A helical minibinder against a DUF3052 family protein

The surface covered on the target, a DUF3052 family protein from Actinomycetota, was made of helices, loops and a little strand, with nonpolar side chains lying among charged ones. The starting binder, 64 residues long, laid two helices across it. All structures and effects described here were computed, with each design judged at its predicted interface, and none was measured.

Target sequence: MAGYSATPLAKKLGIKDGSRVALLCAPRTFDPAALEPLPDDARVVTGATKDPCDVILSFHTERADLEARVPALLDALDVDGGLWIAWPKRASKVPTDITEDTLREVWLPLGLVDNKVCAIDDVWSGLRLVWRREHRDAVRAGRRPG

Starting binder: MEEEREFDRRDEDYDARFYRIVRKLAKSILEAINKGNFRKARRLRYILRIILKYLRRRRRRRRR

Predicted complex (target, then binder):
Amino acid sequence: MAGYSATPLAKKLGIKDGSRVALLCAPRTFDPAALEPLPDDARVVTGATKDPCDVILSFHTERADLEARVPALLDALDVDGGLWIAWPKRASKVPTDITEDTLREVWLPLGLVDNKVCAIDDVWSGLRLVWRREHRDAVRAGRRPG
Amino acid sequence: MEEEREFDRRDEDYDARFYRIVRKLAKSILEAINKGNFRKARRLRYILRIILKYLRRRRRRRRR
């Protein structure tokens, strides 16, 4: 059960001191100030990054769009990072073909696993995906020359 | 009851969607190479290898 807390959204998303955070595909109605206050030295970017991110929050309403973004999202995700996919709550009436199960159908076959659900705001729910433990060493090795 | 599982067109559709994603990943690798971003290409190639290895593991379990 996602109890809301007075705690900032940043804490719910696992944003910590020094985190690199990507806020992607955010709708105009999403207020980036919702991530404030940020932990010390945490940084939020809204586009392509040179370095992998510790937390990604990416908004989607169409499954096909989400699927097209998979390579970019996986490239942007740090091996130990959390990938949050936000999709509209049913009550929001925002048109979507995405459900929580849709997200599992996209991500779990690729070797990720969901481990947290929470409300992003009144309109959006979020599901956190992380690499399965048995894959992390191999993904990490892919980032090193040797 | 729960042990009986229907193999139907859903599994075939799932595999088709999965392979479309894999193709997009492969295309992204080639684009990175073409642009000279060899660090990104290497990252994505390892990710693709992991995904394909995981597919083989899932298929072995499904066949048993």

Each design was built on the reference, the best binder so far, and compared with it. Substituted residues always belong to the binder.

The first design combined Arg42Glu and Tyr46Phe in the second helix. Arg42 had no stable partner, while Tyr46 lay against target Ala141 and Gly142. Predicted affinity was about unchanged, and the reference stayed. Glu42 also found no partner and Phe46 settled against target Val139, suggesting that the tyrosine hydroxyl was dispensable.

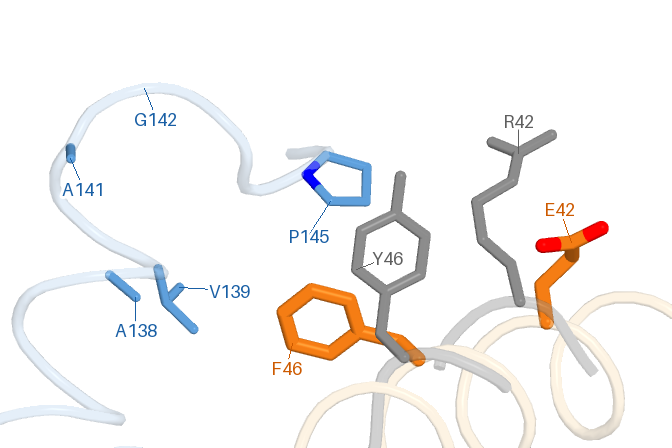
Tyr46Phe and Arg42Glu near target Val139, Ala141 and Gly142, with old side chains gray, new ones orange and target residues blue. The close-ups each come from a single predicted structure, whose polar contacts are dashed; the text follows the consensus of the predictions, so the two can differ.

Arg39Phe was paired with Arg58Trp. Arg39 grazed target Asp51, and Arg58 rested on target Pro109, hydrogen bonding to its backbone. The model indicated a far weaker interface, with no reliable placement of the binder, and the pair was dropped. Aromatic rings may have been poor replacements for flexible hydrogen-bond donors, though either could have been responsible.

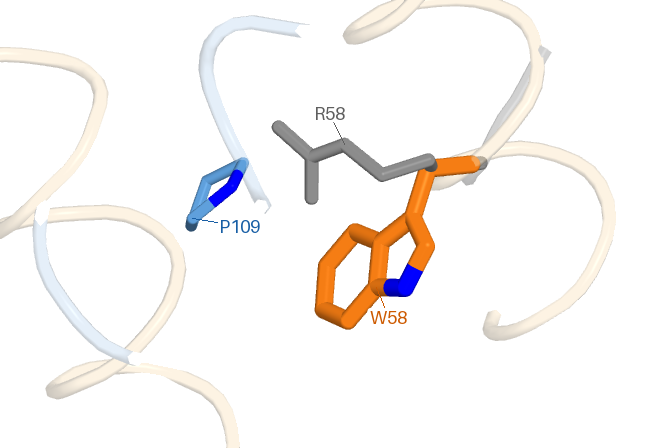
Arg58Trp beside target Pro109, overlaid on the reference pose.

Next came Lys24Ser and Tyr46Gly. Lys24, in the first helix, lay across target Glu67, Ala68 and Pro71, and Tyr46 met Ala141 and Gly142. Computationally, this binder bound more favorably, and it became the reference with both substitutions. Ser24 only brushed Ala68 and Pro71, and Gly46 made no lasting contact. Shorter side chains may have eased the fit, but the contacts did not explain the gain.

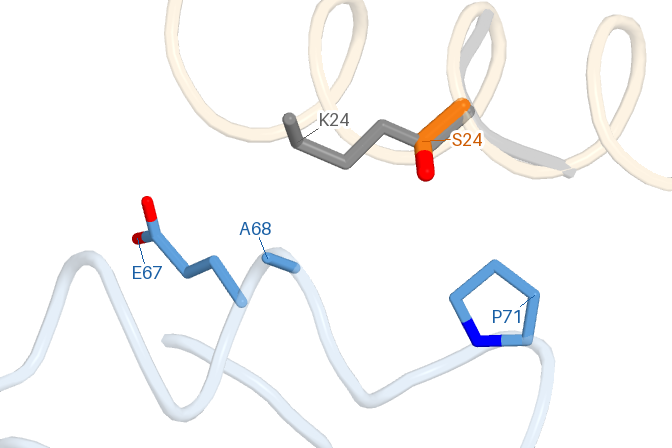
Lys24Ser with target Glu67, Ala68 and Pro71.

Asp13Arg and Ile47Gln followed. Asp13 had no regular partner, whereas Ile47, in the second helix, sat against target Leu74 and Trp131. Together they severely compromised predicted affinity and were discarded. The binder could not be placed with certainty. A polar amide probably suited that hydrophobic patch badly, though Arg13 may have contributed.

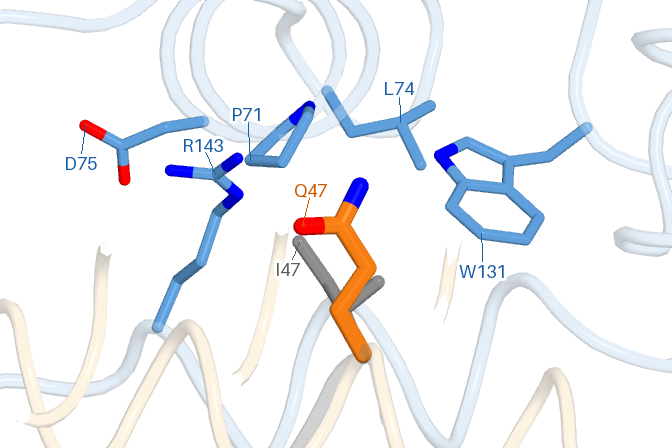
Ile47Gln near target Leu74 and Trp131, overlaid on the reference pose.

Another design carried Lys40Arg and Tyr54Met. Lys40 leaned on target Asp75, and Tyr54 covered target Pro109, Gly111, Arg132 and His135. Computed affinity remained about the same, so the reference was kept. Arg40 formed a salt bridge with Asp75, and Met54 touched Leu110, Gly111 and His135. Binder Arg57 lost its salt bridge to target Glu134, and Arg58 its hydrogen bond to Pro109, so gains and losses may have cancelled.

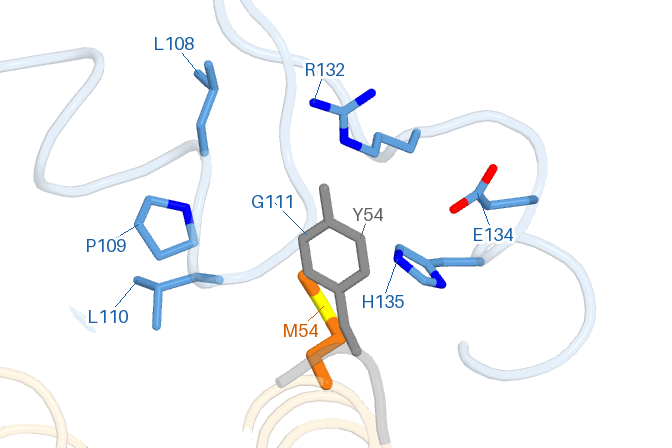
Tyr54Met among target Pro109, Leu110, Gly111, Arg132 and His135.

Phe18Gly and Arg20Gln both fell in the first helix. Phe18 rested on target Pro109 and Leu110, while Arg20 scarcely reached target Glu67. In the model, the interface weakened greatly and no dependable pose emerged, so neither was kept. Glycine removed a large hydrophobic surface and tends to loosen helices, making it the likelier cause.

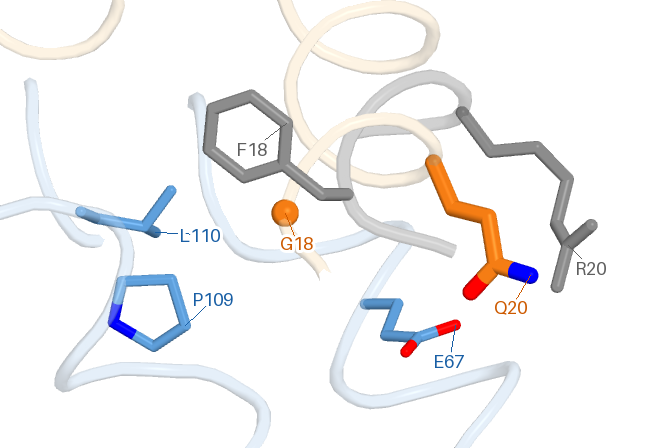
Phe18Gly and Arg20Gln with target Glu67, Pro109 and Leu110.

Ile21Val was combined with Leu25Trp. Ile21 fitted against target Glu67, Val70 and Leu110, and Leu25 against target Pro71. Predicted binding compared very unfavorably with the reference, which stood. Val21 reached only Leu110, while Trp25 spread over Val70, Pro71 and Leu74, and binder Arg17 lost target Arg63 and Glu67. Shrinking one side chain while enlarging its neighbor may have unseated the first helix.

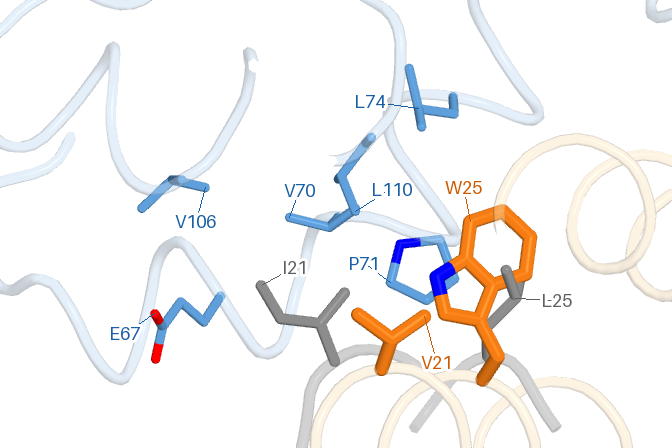
Ile21Val and Leu25Trp with target Glu67, Val70, Pro71, Leu74 and Leu110.

Ile50Leu and Tyr54Pro altered adjacent turns of the second helix. Ile50 touched target His135, Ala138 and Val139, and Tyr54 spanned Pro109, Gly111, Arg132 and His135. The pair gave a much poorer modelled affinity and was set aside. The pose shifted, Leu50 lost Ala138, Pro54 held no contact, and the salt bridge from binder Arg17 to Glu67 broke. Proline lacks the backbone hydrogen a helix needs and probably distorted this one.

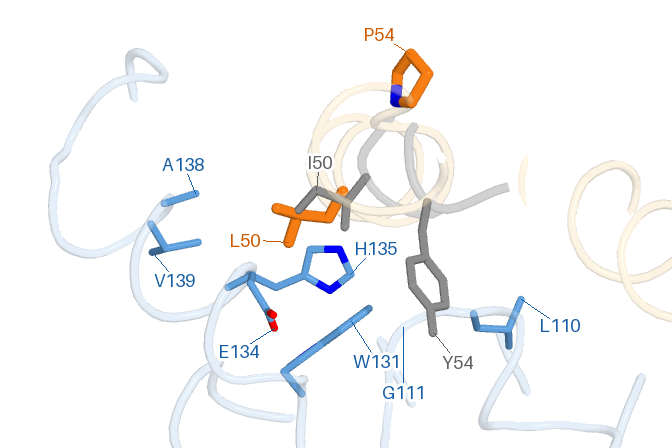
Ile50Leu and Tyr54Pro near target Gly111, His135, Ala138 and Val139.

Arg17Met came with Ile50Asn. Arg17, in the first helix, formed a salt bridge with target Glu67 while lying against the like-charged Arg63, and Ile50 met His135, Ala138 and Val139. Predicted affinity fell steeply, and the reference was retained. The binder took a different pose, with Met17 on target Trp131 and Asn50 touching Pro71 and hydrogen bonding to the Glu67 backbone. Losing the salt bridge may have freed the binder to reorient.

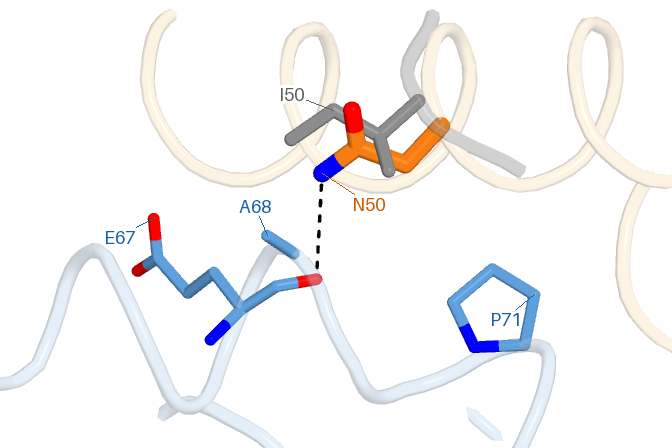
Ile50Asn with target Glu67, Ala68 and Pro71, the old binder overlaid on the new pose.

Phe18Tyr and Arg57Met were tried together. Phe18 covered target Pro109 and Leu110, and Arg57 paired with target Glu134. The model pointed to a much weaker interface of uncertain geometry, and both were dropped. The Arg57 salt bridge had been lost before at little apparent cost, so a hydroxyl intruding on a nonpolar contact seemed the likelier problem.

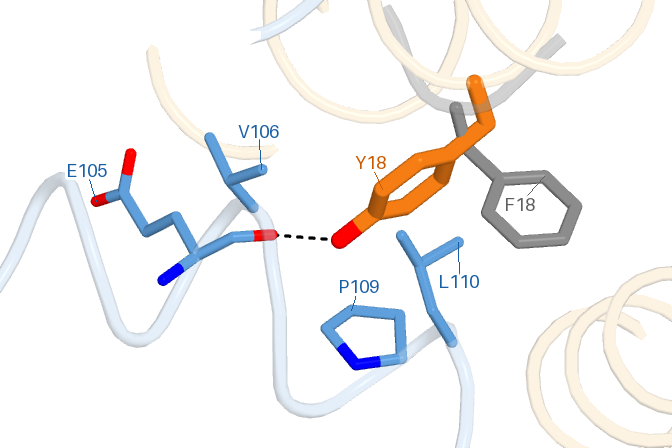
Phe18Tyr near target Pro109 and Leu110.

Arg17Lys was joined by Arg42Leu. Arg17 bridged to target Glu67 beside Arg63, and in the current reference Arg42 hydrogen bonded to the backbone of target Arg144. By computation, this binder bound far less favorably and had no trustworthy pose; it was not kept. Lysine preserved the charge but perhaps not arginine's reach, and leucine could not supply the hydrogen bond.

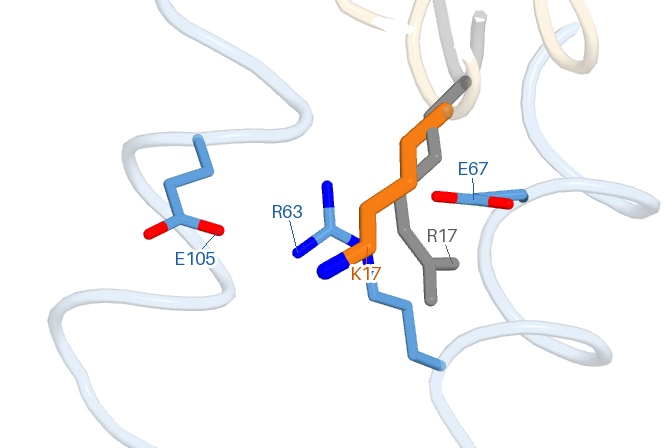
Arg17Lys with target Arg63, Glu67 and Glu105.

The next design made Arg42Ile and Arg57Lys, at the residues bonded to the target's Arg144 backbone and Glu134, respectively. These sharply lowered the expected affinity, and the reference remained. The binder's position was again unresolved. Losing the Arg42 hydrogen bond may have mattered, although glutamate had been tolerated there in the starting binder, where that bond was absent.

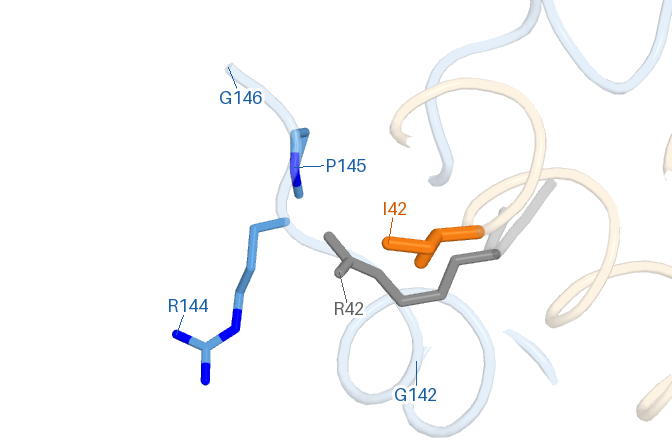
Arg42Ile near target Gly142, Arg144 and Pro145.

Arg17Leu was tested with Tyr54Met. Arg17 engaged target Arg63 and Glu67, while Tyr54 lay over Pro109, Gly111, Arg132 and His135. Modelled affinity was greatly reduced, and neither was carried forward. Leu17 touched target Glu67 and Val106 without a salt bridge, Met54 merely skimmed its surroundings, and binder Arg57 and Arg58 lost their polar bonds. Since Tyr54Met had been tolerated alongside Lys40Arg, suspicion fell mainly on position 17.

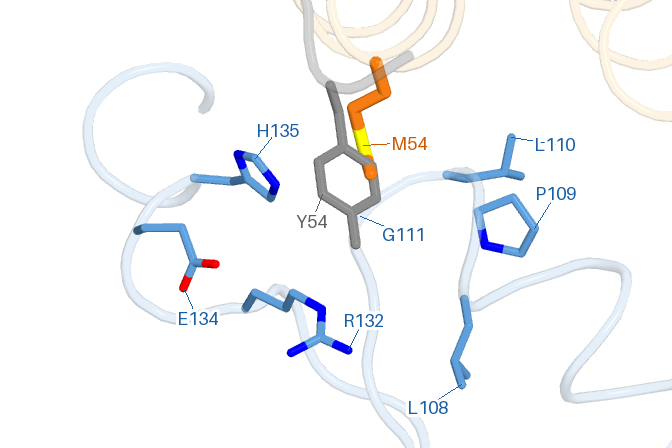
Tyr54Met with target Leu108, Pro109, Leu110, Gly111 and His135.

Tyr14Ile and Ile50Asn changed both helices. Tyr14 rested against target Glu105 and Pro109, and Ile50 against His135, Ala138 and Val139. The model showed a stronger interface, and this design became the reference with both substitutions. Ile14 just grazed Pro109, and Asn50 kept only His135. Elsewhere, binder Arg43 left target Arg143 and gained a hydrogen bond to the Asp75 backbone, while binder Ile51 reached Trp131. The benefit may have come from this resettling, though neither substitution could be credited alone. Asn50 was evidently acceptable here, with Arg17 present.

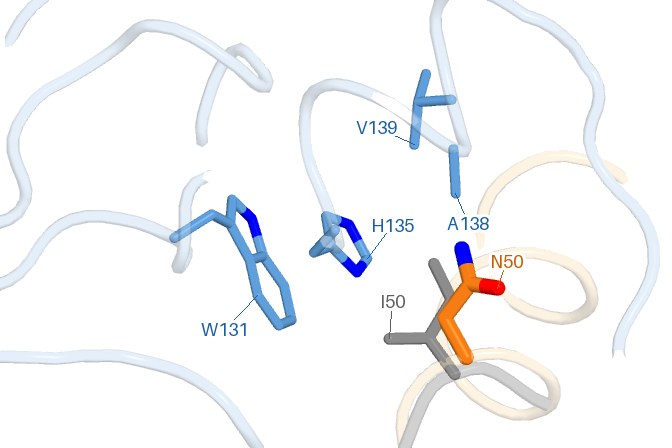
Ile50Asn near target Trp131, His135, Ala138 and Val139.

Asp13Arg was then paired with Lys40Arg. Asp13 still lacked a partner, and Lys40 lay against target Asp75. Predicted binding compared unfavorably with the reference, and the pair was discarded. Arg13 made no lasting contact, while Arg40 gained a salt bridge to Asp75 and binder Arg20 gained one to Glu67. These contacts did not explain the decline, but extra positive charge may have strained an already arginine-rich binder.

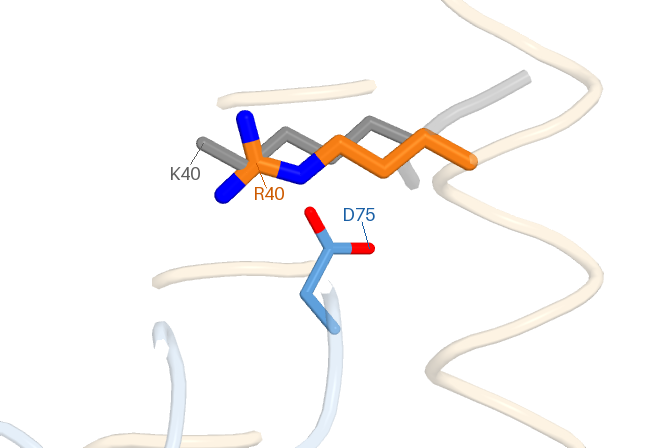
Lys40Arg beside target Asp75.

Arg17Leu was also combined with Ser28Phe in the first helix. Arg17 met target Arg63 and Glu67, and Ser28 lightly touched target Pro71. The two gave a far lower predicted affinity, with no credible pose, and were rejected. Phenylalanine may have crowded Pro71, but the result matched every other design that replaced Arg17.

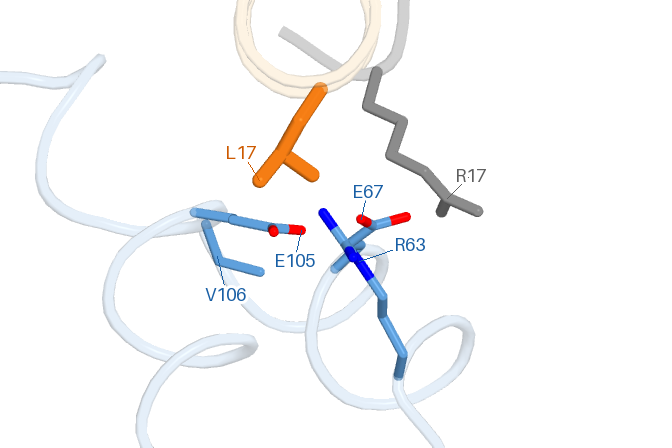
Arg17Leu near target Arg63, Glu67 and Val106, overlaid on the reference pose.

The best design overall carried Tyr14Ile, Lys24Ser, Tyr46Gly and Ile50Asn. Its interface was modelled with confidence, and its predicted binding was far better than that of the starting binder.

Final binder: MEEEREFDRRDEDIDARFYRIVRSLAKSILEAINKGNFRKARRLRGILRNILKYLRRRRRRRRR

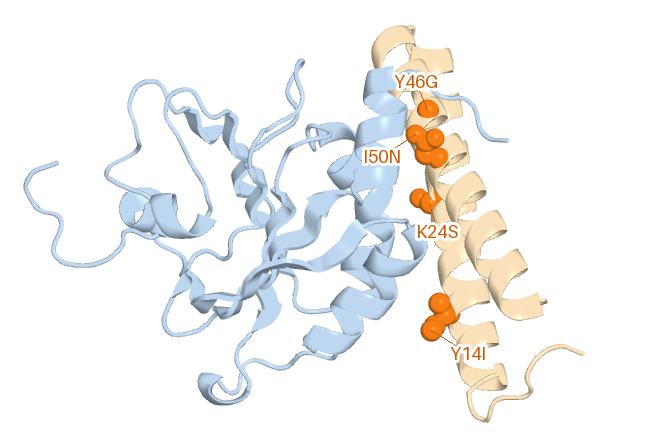
The final complex, with the target pale blue, the binder pale orange and side chains differing from the start as orange spheres.

The predictions favored a hydrophobic center: binder Phe18, Ile21 and Leu25 over target Val70, Pro71, Pro109 and Leu110, and binder Ile47 and Ile51 over Leu74, Leu110 and Trp131. Around it they favored arginine at 17 for target Glu67, basic residues at 39 and 43 for Asp51 and Asp75, and Tyr54, Arg57 and Arg58 along the surface from Pro109 to Glu134. Smaller side chains suited positions 14, 24 and 46, and position 50 could be polar. Because substitutions came in pairs, these preferences remained inferences. The computed results argued against replacing Arg17, adding polar groups or changing side-chain size in the center, and placing proline at 54, nonpolar residues at 42 or arginine at 13.